Researcher: The target is a MaoC-like domain-containing protein from Geodermatophilaceae, with this sequence: MPAATVVTGVEETQALAGRTLGTSSWVEVGAERVDRFCAATGTHPPVGPAGPTVPGLLVLSLTTTLMPELLESRGFALSVNYGCDSVRFPAEMPVGGRVRCTATVDAVGVVPGGVQLALTLVFEADGQAEPACVASTVVRRYL

The starting binder is a nanobody, numbered sequentially along its chain: QVQLVESGGGLVQPGRSLRLSCAASGYTISYYVMAWYRQAPGKQRELVASINLKGNTNYADSVKGRFTISRDNGKNTVYLQMNSLKPEDTAVYYCNVEGHDYWGQGTQVTVSS

Predicted starting complex, target first:
């Protein structure tokens, strides 16, 4: 497993613009995790031709688990998930399948008190031609 | 199931050009980060060029300005245009999806006078 990219402070973070950070380890998304997500959000898993599938928003939420494997930021006091510019779910993945994330830094800008990163995240589902999720996300790191 | 097949290599003189192709099946390449790697005898495999789903590219310093990665999503194919070839570019060239640890046979490029 490749080590996370490590950056310290504003200048090193700005140097990430345009880079692909790599790909995370696989995470299995089993029925227990899906059931807990659906219970918490008041819903049921979607059903595909071969049975229940993982909700797309659950896949997106794995950003918090998988991004630390790809990028470690130092020299900041606070990190904020500022938003998403777009999210798409090109294909559903089956419950019990595996997913991993590849991240690219699209842009880095200076904001008052810190930096803002625009990221493209591709959530690849094991054995599947199309990903389970593609997201353009925005994070801020404040000094 | 998932296959990435490299072609277009050969023996060429320094200063000439080659175009490598990578035909993919089992992946819709438009969604993924695609890359070319190379491995010379006795050396580690190194990244040569990559292209992300938005079309942004990156290149190793040793090839910047001479090599161009591109893709044709309709043909599900990735290309590496290699201009101004040098003997140091001699290697087996591999195409892959970022993060994959499975490698095909590659295609041999030999630059020799």
């Amino acid at each position: 497993m490749p080590a996370a990219t490590v950056v310290t402070g504003v200048e090193e973070t700005q140097a990430l613009a345009g880079r692909t950070l790599g790909t995370s380890s696989w995470v299995e998304v089993g029925a227990e995790r899906v059931d807990r997500f659906c219970a918490a959000t008041g819903t049921h898993p979607p059903v595909g031709p071969a049975g229940p599938t993982v909700p797309g928003l659950l896949v997106l939420s794995l950003t918090t688990t998988l991004m630390p494997e790809l990028l470690e930021s130092r020299g900041f006091a606070l990190s904020v998930n500022y938003g998403c510019d777009s999210v798409r779910f090109p294909a559903e993945m089956p419950v019990g399948g595996r997913v991993r994330c590849t991240a690219t830094v699209d842009a880095v800008g200076v904001v008052p008190g810190g930096v803002q990163l625009a990221l493209t995240l591709v959530f690849e589902a094991d054995g599947q031609a199309e990903p389970a999720c593609v997201a353009s996300t925005v994070v801020r790191r404040y000094l | 199931q998932v296959q990435l097949v490299e072609s277009g290599g050969g023996l060429v003189q320094p200063g000439r050009s080659l175009r490598l192709s990578c035909a993919a099946s089992g992946y819709t390449i438009s969604y993924y980060v695609m890359a070319w790697y190379r491995q010379a005898p006795g050396k580690q495999r190194e990244l040569v060029a990559s292209i992300n789903l938005k079309g942004n590219t990156n290149y190793a310093d040793s090839v910047k300005g001479r090599f161009t990665i591109s893709r044709d999503n309709g043909k599900n194919t990735v290309y590496l245009q290699m201009n101004s070839l040098k003997p140091e570019d001699t290697a087996v060239y591999y195409c892959n999806v970022e993060g994959h640890d499975y490698w095909g046979q590659g295609t041999q490029v030999t630059v020799s006078s």

Modeller: All structures and binding effects here are computed, not measured, and may be mistaken.

Researcher: Could G26D in CDR1, with L53S and N56T in CDR2, give the binder a tighter hold?

Modeller: Yes, a tighter hold is predicted, so this mutant becomes the parent sequence. Binder L53 rests against target T120 and V122, whereas the small serine has no lasting contact. Positions 26 and 56 contribute little contact before or after. The binder repositions, its T28 gaining hydrogen bonds to target A129 and E130 while its Y32 leaves E124 and A129. No single swap can be credited from this mutant.

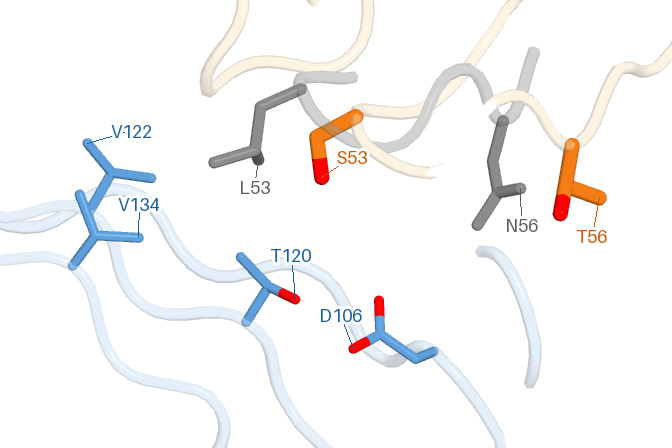
L53S and N56T, with old side chains in gray, new ones in orange, and target D106, T120, V122 and V134 in blue. In every panel, a dashed line is a polar contact in that particular model; the description keeps to bonds found in a majority of the models.

Researcher: Is it correct to say that G99A, in CDR3, outperforms the parent sequence?

Modeller: Incorrect; it is predicted to underperform. Alanine keeps the backbone hydrogen bond to target T23, but binder Y32 loses contact with target T102. The loop may need glycine's flexibility or small size.

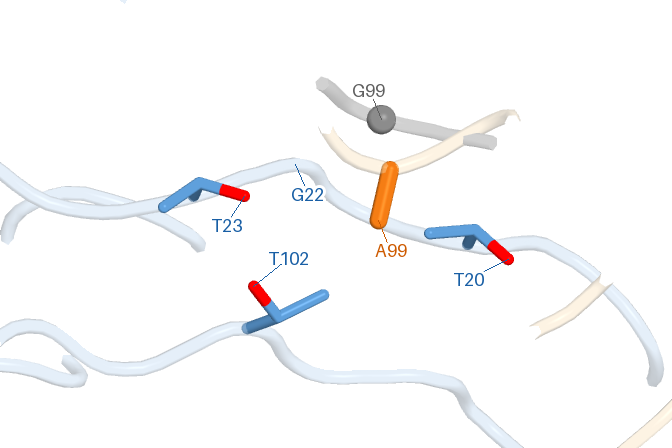
G99A beside target T20, G22, T23 and T102.

Researcher: Is binding worse or better with Y27K, K54Y and G99H?

Modeller: Far worse, by prediction. In the parent sequence, Y27 lies against target E124, K54 forms a salt bridge with target D106, and G99 bonds to T23. The mutant cannot be placed reliably, so its contacts are unknown. Losing the glycine is one suspect.

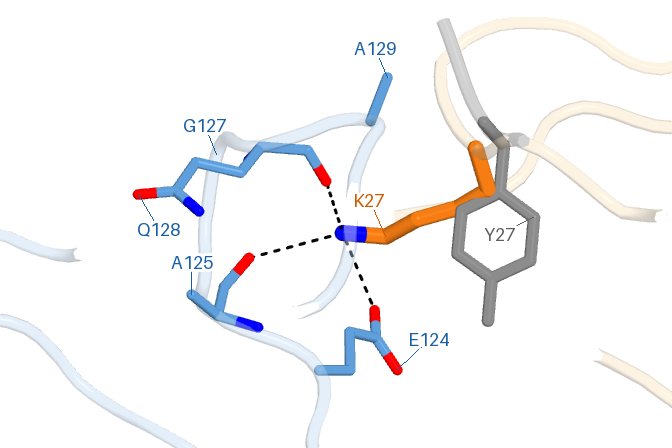
Y27K near target E124, Q128 and A129.

Researcher: What is the expected effect of V33Y, E98L and G99F?

Modeller: They are expected to diminish binding greatly. Binder V33 in CDR1 originally meets target T104, and binder E98 in CDR3 meets target T20. No dependable arrangement emerges for the mutant. Aromatic rings at 33 and 99 could crowd the interface, but the swaps cannot be separated.

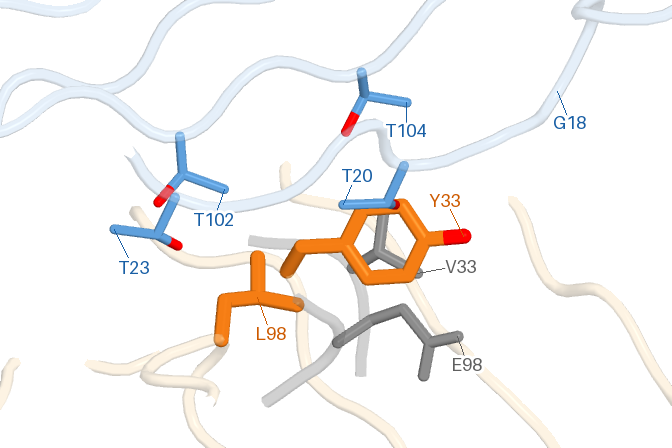
V33Y and E98L near target T20, T23, T102 and T104.

Researcher: Could Y27T tighten the binder's hold?

Modeller: No, the predicted hold stays similar, and the tyrosine is kept. Its ring contacts target E124, while the shorter threonine only grazes target A129. That ring contact appears dispensable.

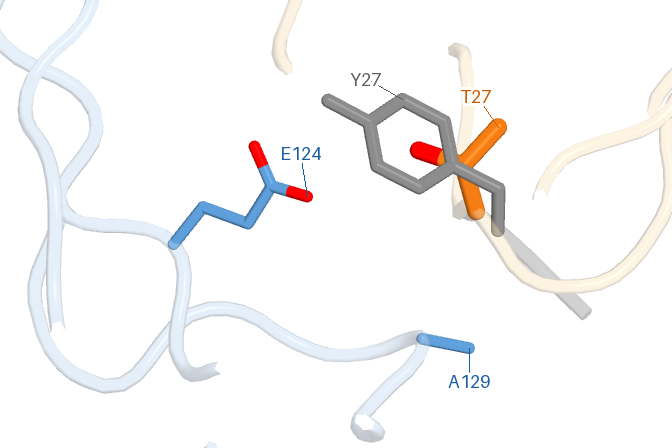
Y27T with target E124 and A129.

Researcher: Does S53I outperform the parent sequence?

Modeller: No, it underperforms in the prediction. Serine has no stable partner, and isoleucine merely brushes target T120. Binder H100 and Y102 gain contacts with target E124, so the contacts do not explain the decline. A bulky hydrophobic group may fit poorly here.

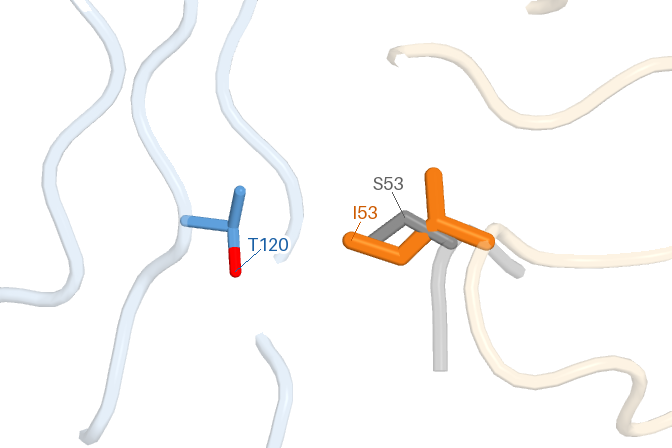
S53I beside target T120.

Researcher: Is binding worse or better with E98Y, G99Q and H100Y together in CDR3?

Modeller: Worse, as modelled. Binder Y98 reaches target G22 as well as T20, and Q99 bonds to the T23 backbone. However, binder H100's hydrogen bonds to target T23 and T102 vanish, with tyrosine only skimming target R100. The binder also moves, breaking hydrogen bonds from its T28 to A129 and E130. Any useful swap could be masked by the others.

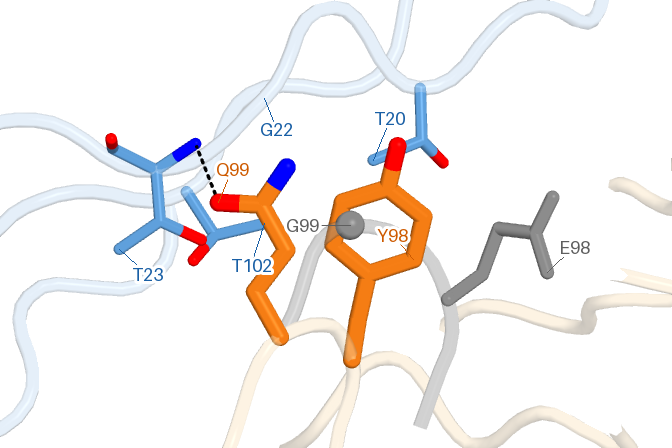
E98Y and G99Q with target T20, G22, T23 and T102.

Researcher: What effect should I expect from S53L?

Modeller: It is expected to diminish binding greatly. Unlike serine, leucine reaches target T120, V122 and V134, but only faintly. Binder Y31 loses target V122 and binder Y32 loses target T102, although H100 gains a bond to E124. Because this reverses L53S alone, it suggests that serine contributed to the first mutant's gain. Like isoleucine, leucine may keep the binder from settling against these strands.

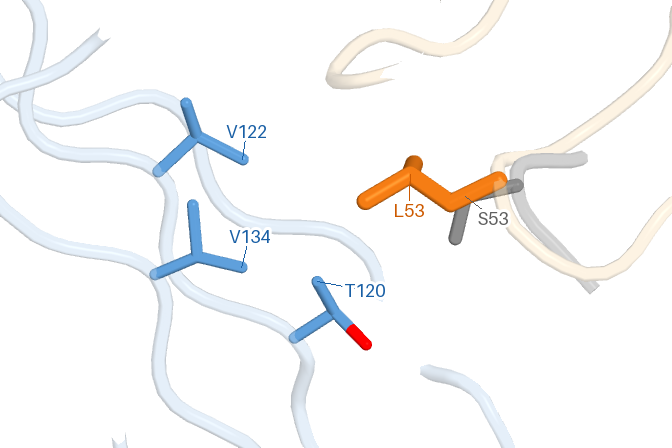
S53L with target T120, V122 and V134.

Researcher: Could K54S, in CDR2, give a tighter hold?

Modeller: No, the computed hold is about the same, and lysine stays. The salt bridge to target D106 disappears, and serine finds no replacement partner. Exposed salt bridges often contribute little because water competes for both charges, which may apply here.

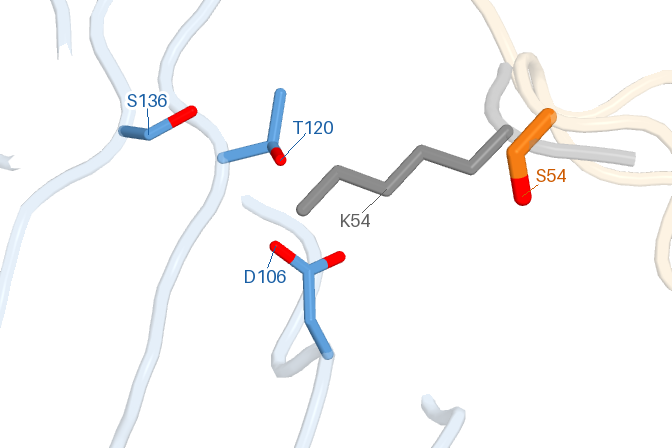
K54S near target D106, T120 and S136.

Researcher: Is it correct that H100Y alone outperforms the parent sequence?

Modeller: Incorrect; it is predicted to underperform. Histidine hydrogen-bonds to target T23 and T102. Tyrosine still contacts both and adds target R100, but keeps only the bond to T102. Binder Y31 and Y32 also lose target V122 and T102, respectively. The smaller histidine ring, with its polar nitrogens, seems better suited to these threonines.

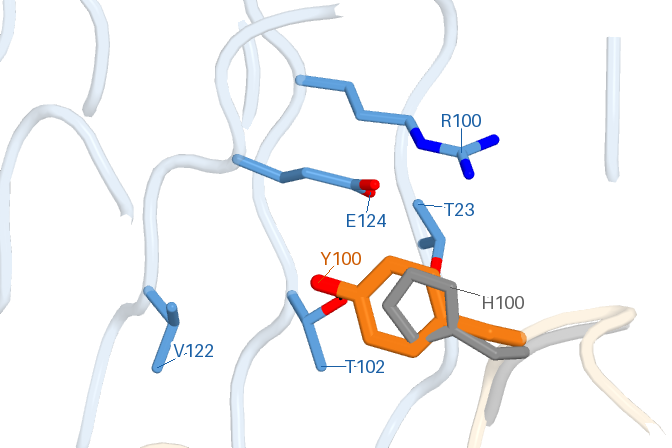
H100Y among target T23, R100, T102, V122 and E124.

Researcher: Is binding worse or better with G99L, H100Y and Y102R?

Modeller: Much worse, the prediction says. In the parent sequence, G99 and H100 both bond to target T23, and binder Y102 in CDR3 bonds to target R100 and E124. The mutant's placement is too uncertain to assign contacts. It alters two positions already shown to be sensitive, so Y102R cannot be judged separately.

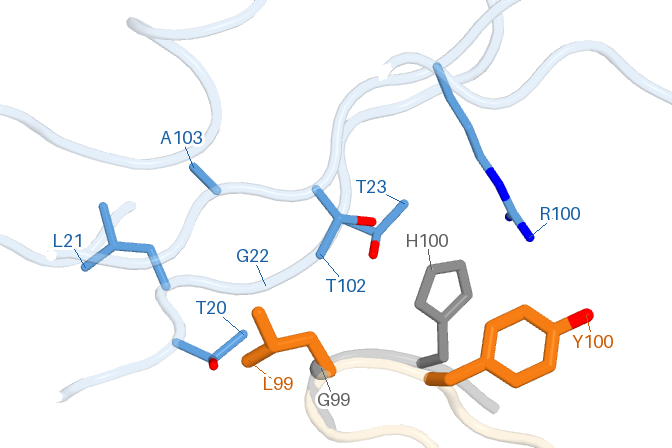
G99L and H100Y laid onto the parent sequence's pose, near target T20, G22, T23, R100 and T102.

Researcher: What is the expected effect of E98F?

Modeller: It is expected to enhance binding, and this mutant becomes the parent sequence. Glutamate contacts target T20, while phenylalanine covers both T20 and G22. A flat, uncharged ring plausibly suits this loop, where glycine leaves the backbone exposed. The binder readjusts: its Y32 regains target E124 and A129, while its Y27 leaves E124 and its T28 gives up hydrogen bonds to A129 and E130. Tyrosine reached the same patch earlier, so its accompanying swaps may have caused that mutant's decline.

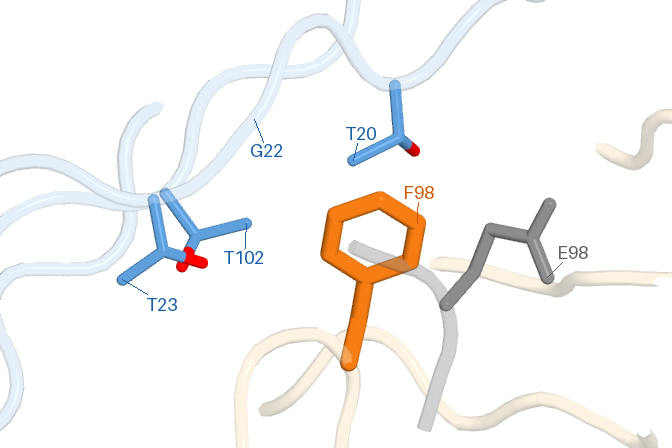
E98F with target T20, G22, T23 and T102.

Researcher: Could Y31W, in CDR1, give the binder a tighter hold?

Modeller: Yes, the modelled hold is tighter, making this the new parent sequence. Tyrosine lies against target P90, E130, P131 and V134. Tryptophan retains the prolines and valine and trades E130 for R88, while binder V33 loses target T102. The broader ring probably covers this largely nonpolar patch better, and aromatic faces pair well with proline and arginine.

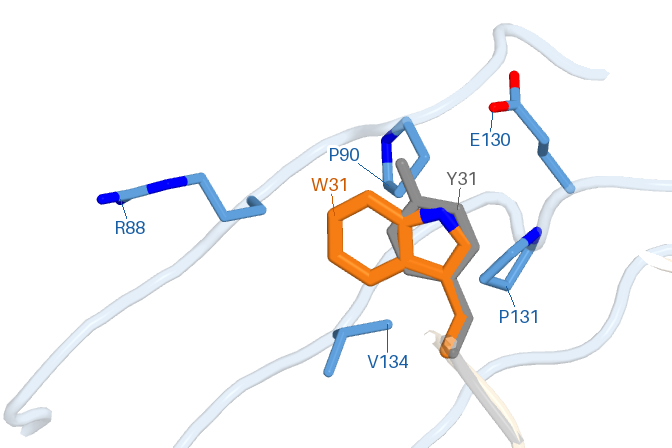
Y31W with target R88, P90, E130, P131 and V134.

Researcher: Does the mutant with T28V, T56H and N58Q outperform the parent sequence?

Modeller: No, it is predicted to underperform badly. Binder V28 keeps the backbone bond to target A129 and adds contact with E130. In CDR2, position 58 moves from target G18 to R19 and T20. Binder T56, by now nestled against target G18, T104 and D106 and hydrogen-bonded to D106, becomes a histidine that scarcely reaches D106. That loss may outweigh new contacts, including a salt bridge from binder K54 to D106, but none of these swaps is isolated.

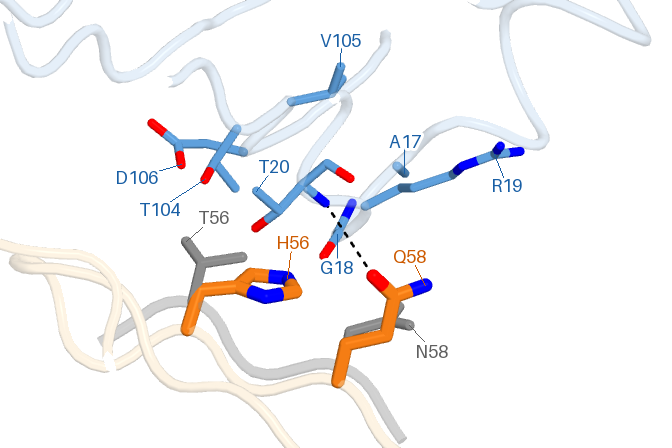
T56H and N58Q near target G18, R19, T20, T104 and D106.

Researcher: Is binding worse or better with G99E?

Modeller: Predicted to be worse. Binder G99 now only grazes target T23 and R100, whereas glutamate contacts G22 and T23 and bonds to the T23 backbone. Binder V33 also regains target T102. These gains do not explain the decline, but every mutant replacing this glycine fares worse, suggesting that CDR3 depends on its backbone freedom.

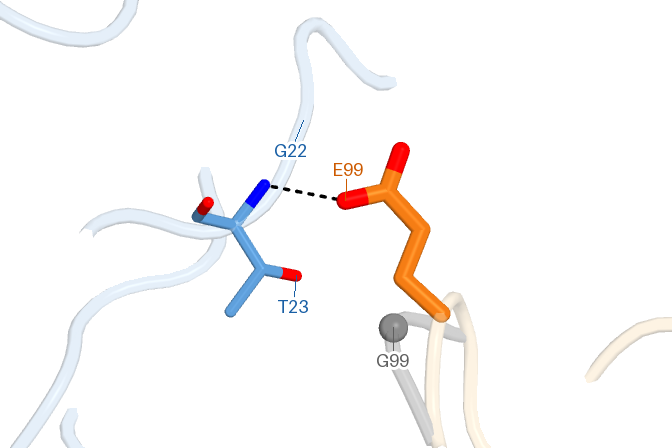
G99E beside target G22 and T23.

Researcher: Which design is best overall?

Modeller: The one carrying G26D, Y31W, L53S, N56T and E98F, which has a confidently modelled interface and is predicted to bind far better than the start: QVQLVESGGGLVQPGRSLRLSCAASDYTISWYVMAWYRQAPGKQRELVASINSKGTTNYADSVKGRFTISRDNGKNTVYLQMNSLKPEDTAVYYCNVFGHDYWGQGTQVTVSS

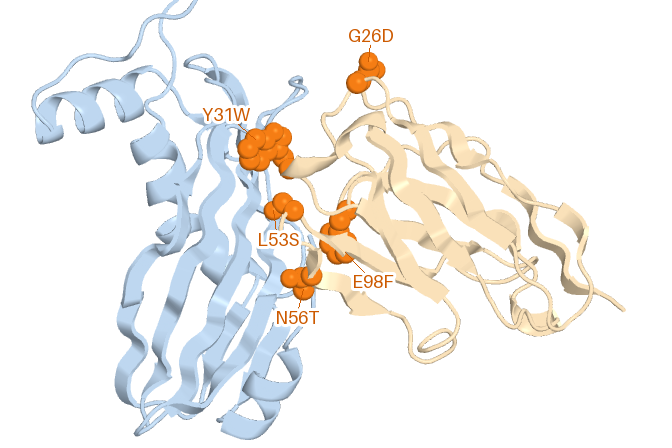
The whole final complex, with the target in pale blue, the binder in pale orange and side chains differing from the start as orange spheres.

Researcher: What does this target want from a binder?

Modeller: The predictions favor aromatic rings on two patches: tryptophan at binder 31 against target R88, P90, P131 and V134, and phenylalanine at binder 98 over target T20 and G22. Binder Y32 spans target V122, E124 and the A129 to P131 loop, while binder T28 pairs with the A129 backbone.

Compact polar residues supply other hydrogen bonds: binder N52 and T56 to target D106, and binder H100 to target E124 in the final model. Their individual worth is less certain, though histidine is favored over tyrosine at 100. The ring at binder 27 and the charge at 54 appear optional.

The predictions also favor a small serine at 53 and glycine at 99, despite their sparse contacts. Avoid bulky hydrophobic residues at 53 and side chains at 99, even when they seem to add contact.